A lone tryptophan sits among the loops and strands of the binding site on the target, a PASTA domain-containing protein from Streptomycetaceae. The binder is a 63-residue miniprotein. All structures and outcomes here are computed, and statements about binding reflect the predicted quality of the interface, untested by experiment.

Target sequence: MAVLPAQMSNSGGRWHLYVPLLNVPVSLWPAHEWPPAAPVPTLAERERVLDALGYSIPAQDEWSWTEDSDIPGNPATRVRLIATVTVRPVAGGTR

Starting binder sequence: QSEKLKLAKKYADIFKKEGLLADEYIVEESDGEPRLINTETGESTPILFNMFRDYYDKYIKNR

Here is the predicted structure of the unmutated complex.
Amino acid sequence: MAVLPAQMSNSGGRWHLYVPLLNVPVSLWPAHEWPPAAPVPTLAERERVLDALGYSIPAQDEWSWTEDSDIPGNPATRVRLIATVTVRPVAGGTR
Amino acid sequence: QSEKLKLAKKYADIFKKEGLLADEYIVEESDGEPRLINTETGESTPILFNMFRDYYDKYIKNR
């Protein structure tokens, strides 16, 4: 079973989670958006969302955070934090 | 239009050429972020720069 990167970041005041899929149109990538001004989703909440999307986090992996500029290549723009984790498809997930 | 929106449109054009985005999708800004909107159905999908850039760097750039 292949593993995939899942990413979570805040854009436009909302947290977004998505799972890019190779050779799948972008509009079909699994994704979830939290309400405006919501706090950073808890680990359990992220796992619940991923499970609803049909994915699980392998037991030995954990979220890692990186920093980027809000506009890539422009270090004067505000910092955007990106969380990344490895996921696998699960048999009980939705198609 | 913002720099972020311009970059998102640039990546959307690349993805259309790769067959990863249907031509009826457009990129517009909503709540300060780019989104894909299907002009035939009106549905929208959130898109972040890093999604486009990461995929491009891994699978398109070096083909």

Each design edits the parent sequence, meaning the best binder so far, and is compared with it. Edits carry forward only where stated.

## Design 1

F49M changes a residue in the binder's second helix that rests against target P72. Predicted affinity increases, and the edit enters the parent sequence. M49 keeps the proline contact. Binder E3 gains a hydrogen bond to target N74, while binder N50 trades its bond to target Y18 for bonds to D68 and the S69 backbone. The flexible methionine may let this target loop settle closer.

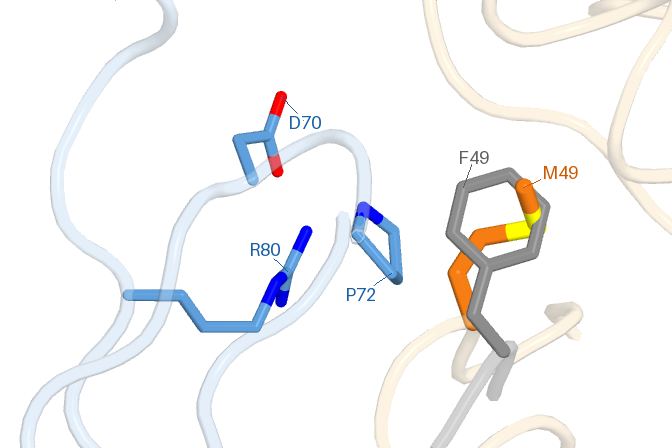
F49M beside target D70, P72 and R80, with the old side chain gray, the new one orange and target residues blue. In every panel, a dashed line is a polar contact in that particular model; only those that persist from model to model count as bonds in the text.

## Design 2

E33S replaces a strand glutamate that hydrogen-bonds to target S11, touches G12 and pairs with R80, though it lies near the acidic D70. Predicted affinity decreases sharply. No reliable binding pose emerges, probably because serine has neither the reach nor the charge for the salt bridge.

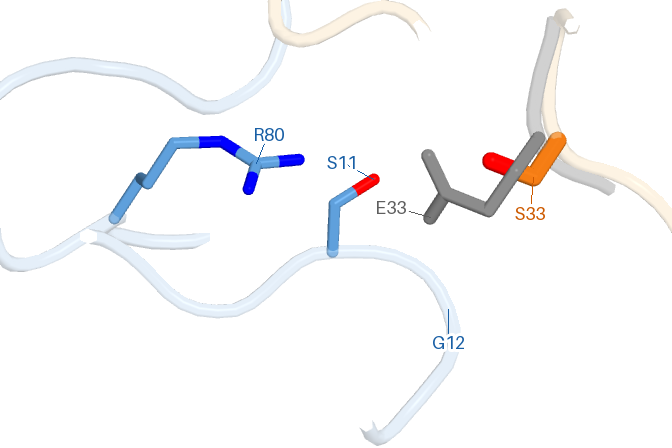
E33S overlaid on the parent pose, with target S11, G12 and R80.

## Design 3

P46V+N50L alters a proline lying against target H16 and an asparagine that touches target I82 and hydrogen-bonds to D68, R80 and the S69 backbone. A large decrease in predicted affinity follows, and the binder cannot be placed with confidence. Leucine's inability to form those bonds is a plausible cause, although losing the rigid proline may also matter.

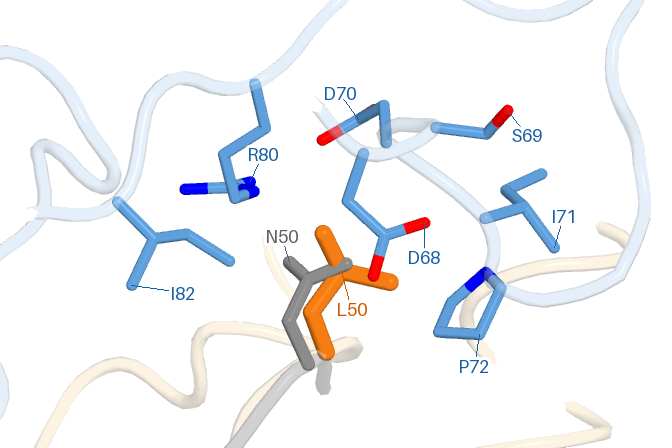
N50L overlaid on the parent pose, with target residues including D68, S69, R80 and I82.

## Design 4

K4A+L20R edits two separate contacts. Binder K4 forms a salt bridge with target D70 and touches I71, while binder L20 rests on target N23 and shares a backbone hydrogen bond with V26. Predicted affinity decreases steeply. The pose is too uncertain to show new contacts, and either the lost salt bridge or the charge at position 20 could be responsible.

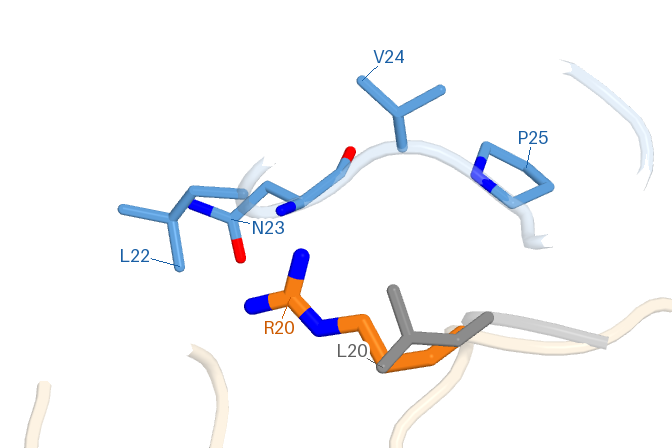
L20R overlaid on the parent pose, beside target L22, N23, V24 and P25.

## Design 5

In Y25A+R53M, the original tyrosine only grazes target S27, and the arginine lies against target P72. Predicted affinity decreases greatly, leaving no dependable pose. These modest contacts do not explain so large an effect; Y25 might support the binder's own fold.

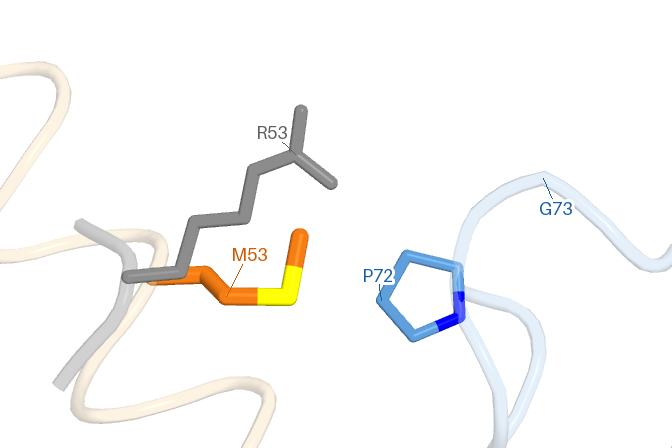
R53M near target P72 and G73.

## Design 6

E3S+F15M edits the first helix, where binder E3 touches target I71 and hydrogen-bonds to N74, and binder F15 meets target V26. The result is a large decrease in predicted affinity. S3 hardly reaches I71, and M15 contacts target W29 instead. Binder M49 loses target P72, and binder N50 loses its bonds to target D68 and S69, suggesting that one or both edits loosen the hold on this loop.

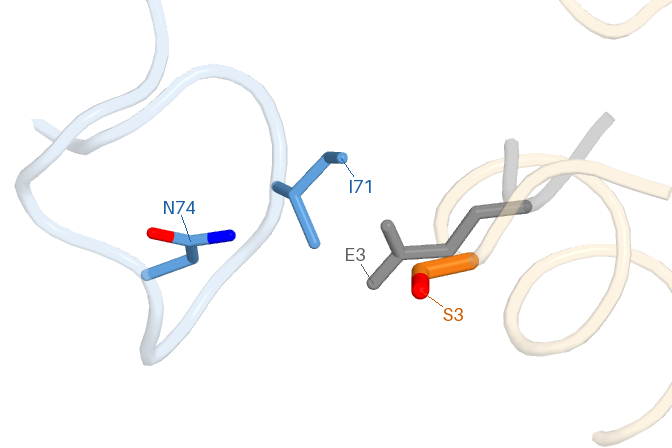
E3S beside target I71 and N74.

## Design 7

K9E+Y55F changes a lysine with no persistent target contact and a tyrosine that nestles against target P20, L22 and W29 while hydrogen-bonding to the L21 and N23 backbone. Predicted affinity decreases. E9 likewise finds no steady partner, and F55 touches target L4, L22 and W29 without the hydrogen bonds. The missing hydroxyl is the likelier cause, though this pair does not isolate it.

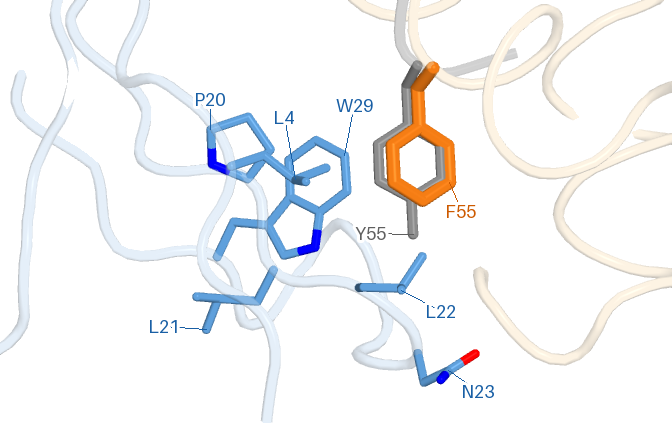
Y55F among target L4, P20, L21, L22, N23 and W29.

## Design 8

E3L+R53Y replaces the glutamate that engages target I71 and N74 and the arginine beside target P72. Predicted affinity decreases markedly. The binder adopts a different pose, with Y53 against target S9, R80 and I82 and no lasting contact for L3. Losing both sets of loop contacts may free the binder to reorient.

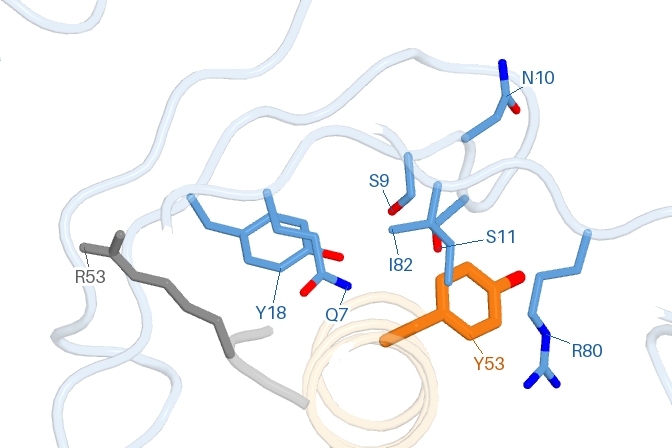
R53Y with the parent binder overlaid on the new pose, near target residues including S9, R80 and I82.

## Design 9

E3Y alone changes the glutamate that meets target I71 and N74. There is a steep decrease in predicted affinity, and the pose becomes uncertain. Serine, leucine and tyrosine here all accompany large losses, which suggests that glutamate's combination of length and charge suits this spot.

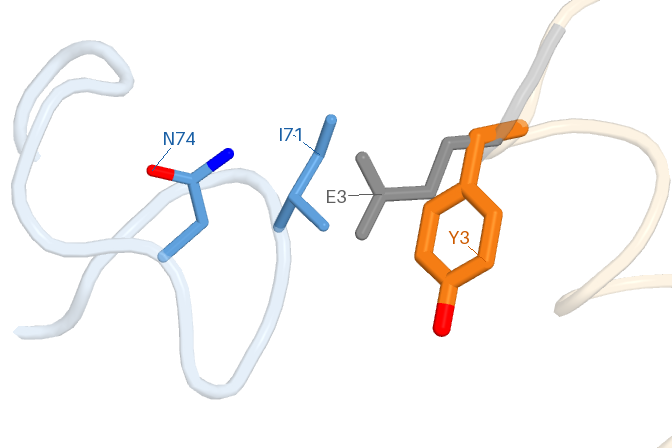
E3Y beside target I71 and N74.

## Design 10

K4V removes the lysine that pairs with target D70, touches I71 and lies near the positively charged R80. Predicted affinity decreases. V4 still touches I71, but the salt bridge disappears, as do the links from binder E3 to target N74 and binder M49 to target P72. Pairing with D70 apparently outweighs any repulsion from R80.

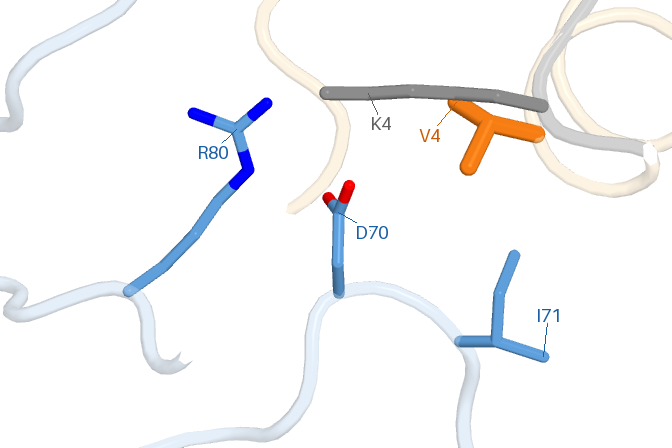
K4V near target D70, I71 and R80.

## Design 11

E33Q+N50S edits two partners of target R80, with binder E33 also bonding to target S11 and binder N50 to target D68 and S69. Predicted affinity decreases sharply, and no trustworthy pose remains. Glutamine lacks the charge and serine is shorter than asparagine, so polarity alone seems insufficient at one or both positions.

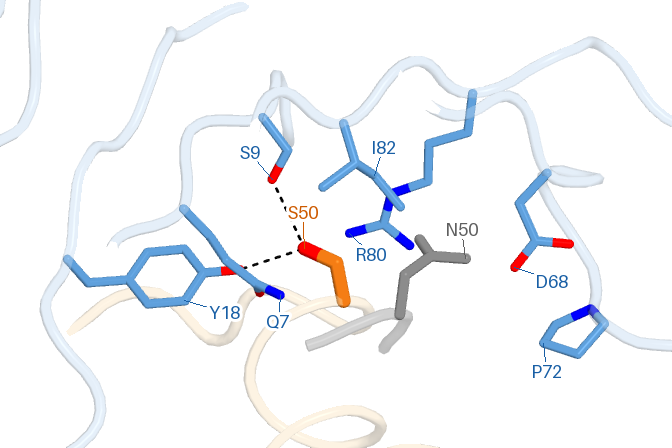
N50S among target residues including Y18, D68, R80 and I82.

## Design 12

L20V shortens the loop residue that leans on target N23 and bonds, backbone to backbone, with V26. Predicted affinity decreases greatly, and the binder's placement is unresolved. Valine branches next to the backbone, which may distort the loop and disturb that hydrogen bond.

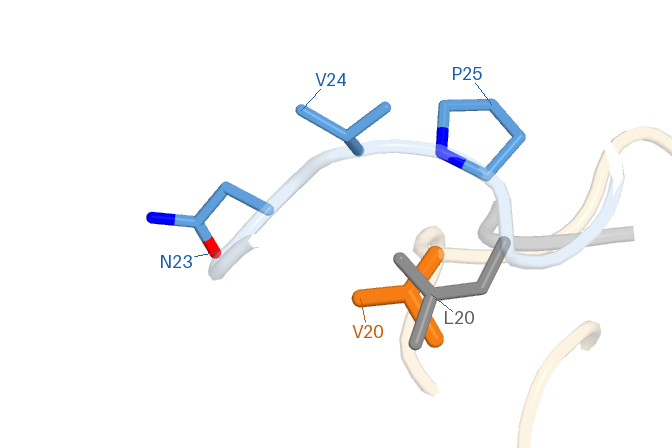
L20V beside target N23, V24 and P25.

## Design 13

Y55F, now alone, removes the hydroxyl from the tyrosine that contacts target P20, L22 and W29 and bonds to the L21 and N23 backbone. Predicted affinity decreases. The ring lies against target L4, L22 and W29, but the hydrogen bonds are gone and binder M51 loses target P20. The hydroxyl therefore appears useful, and K9E is not needed to explain design 7.

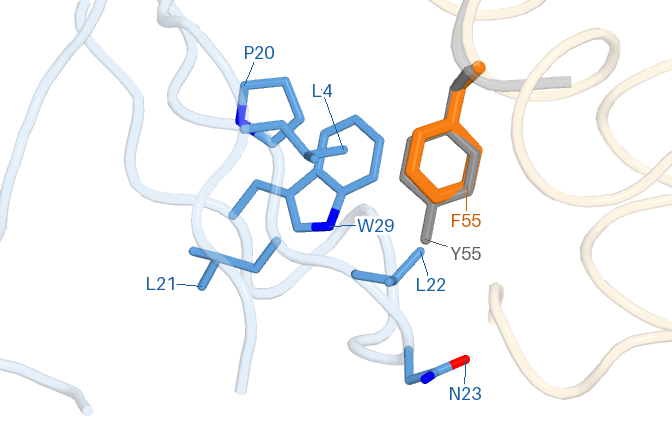
Y55F with target L4, P20, L21, L22, N23 and W29.

## Design 14

T45L+I47Q changes two residues that only brush the target, at Y18 and S11 respectively. Predicted affinity increases, and both edits join the parent sequence. L45 reaches target V26 and S27, whereas Q47 has no consistent partner. Binder Y55 and Y59 gain contact with target L4, although Y55 gives up target P20 and its bond to L21. Added nonpolar packing by leucine is a plausible reason, but neither edit is tested alone.

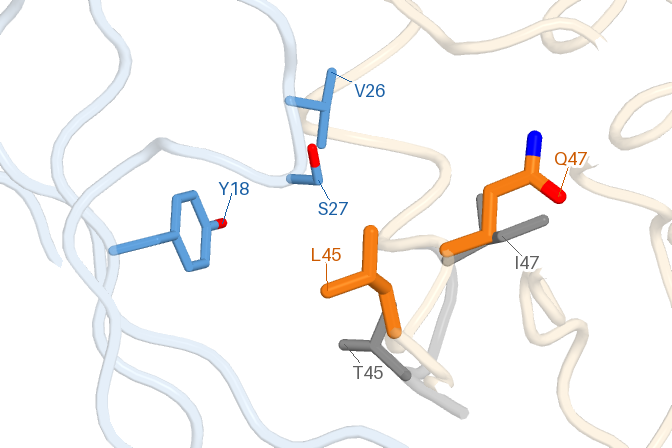
T45L+I47Q with target Y18, V26 and S27.

## Design 15

R53I+Y55F edits the second helix. In the current parent sequence, R53 forms a salt bridge with target D68 and touches P72, while Y55 meets target L4 and W29 and bonds to the N23 backbone. A large decrease in predicted affinity results. The pose shifts, with I53 just grazing target R80 and F55 against target P20, L22 and W29. Losing the arginine probably compounds the cost of the missing hydroxyl.

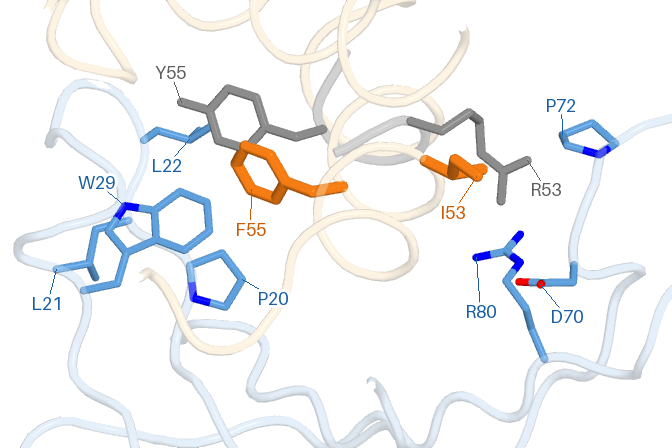
R53I+Y55F with target residues including P20, L22, W29, P72 and R80.

## Design 16

L20I+L48I swaps two loop leucines for their isomer. The first engages target N23 and V26, and the second lies on target H16 and Y18. Predicted affinity decreases strongly. I20 keeps the backbone bond and adds packing on target V24 and V26, but I48 disengages, and binder Q47 takes over H16 and Y18. Hydrogen bonds to target N74 and D68 also vanish. Branching near the backbone may reshape either loop.

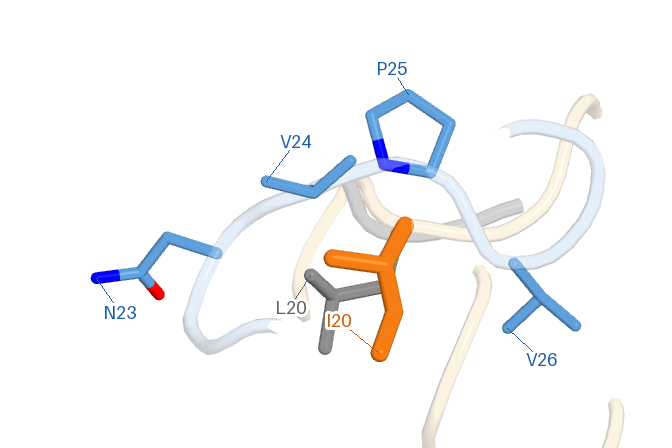
L20I beside target N23, V24, P25 and V26.

## Design 17

L48D+M51R puts charges in place of the leucine on target H16 and Y18 and the methionine on target Y18 and W29. Predicted affinity decreases. D48 hydrogen-bonds to target S9 instead, and R51 retains the aromatic contacts, while binder N50 loses target D68 and S69. The new bond seems not to repay the lost packing and polar contacts.

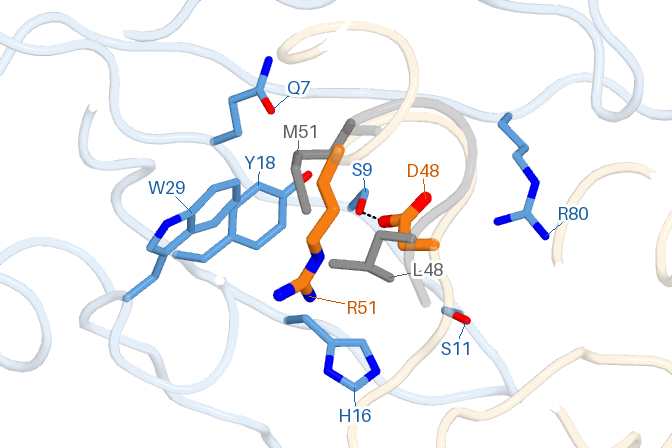
L48D+M51R with target residues including S9, H16, Y18 and W29.

## The final sequence and what the target favors

The best design carries F49M+T45L+I47Q. Its modelled interface is confident, and its predicted affinity increases greatly over the start.

Final binder sequence: QSEKLKLAKKYADIFKKEGLLADEYIVEESDGEPRLINTETGESLPQLMNMFRDYYDKYIKNR

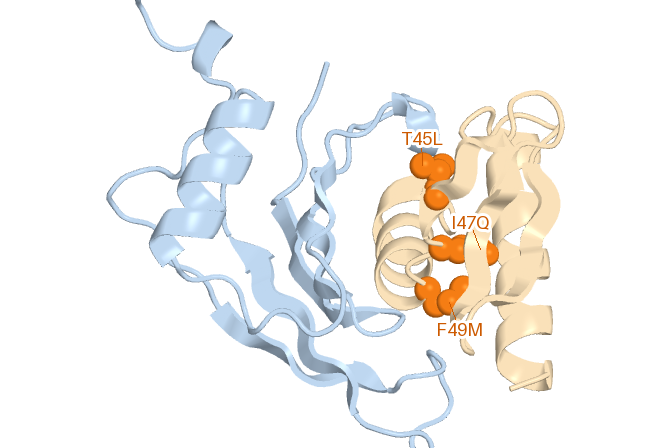
The final complex, with the target pale blue, the binder pale orange and side chains that differ from the start as orange spheres.

Around target D68 to N74 and the nearby R80, the predictions favor polar side chains of specific length and charge. Single edits support keeping binder E3 for target N74, binder K4 for target D70, and binder E33 for target R80. Binder N50 and R53, both engaging target D68, also appear valuable, though they are changed only alongside other edits. Against target P72, methionine at binder position 49 is preferred to phenylalanine.

Around target Y18, V26 and W29, the predictions favor nonpolar packing secured by hydrogen bonds to the target backbone. The clearest cases are binder L20 and Y55, with less direct support for binder F15, L45, L48 and M51.

The predictions argue against removing salt bridges, dropping the hydroxyl of binder Y55, replacing the contacting loop leucines with valine or isoleucine, and setting charges against the aromatic patch. The predicted gains come from edits that preserve an existing contact or alter positions that hardly reach the target.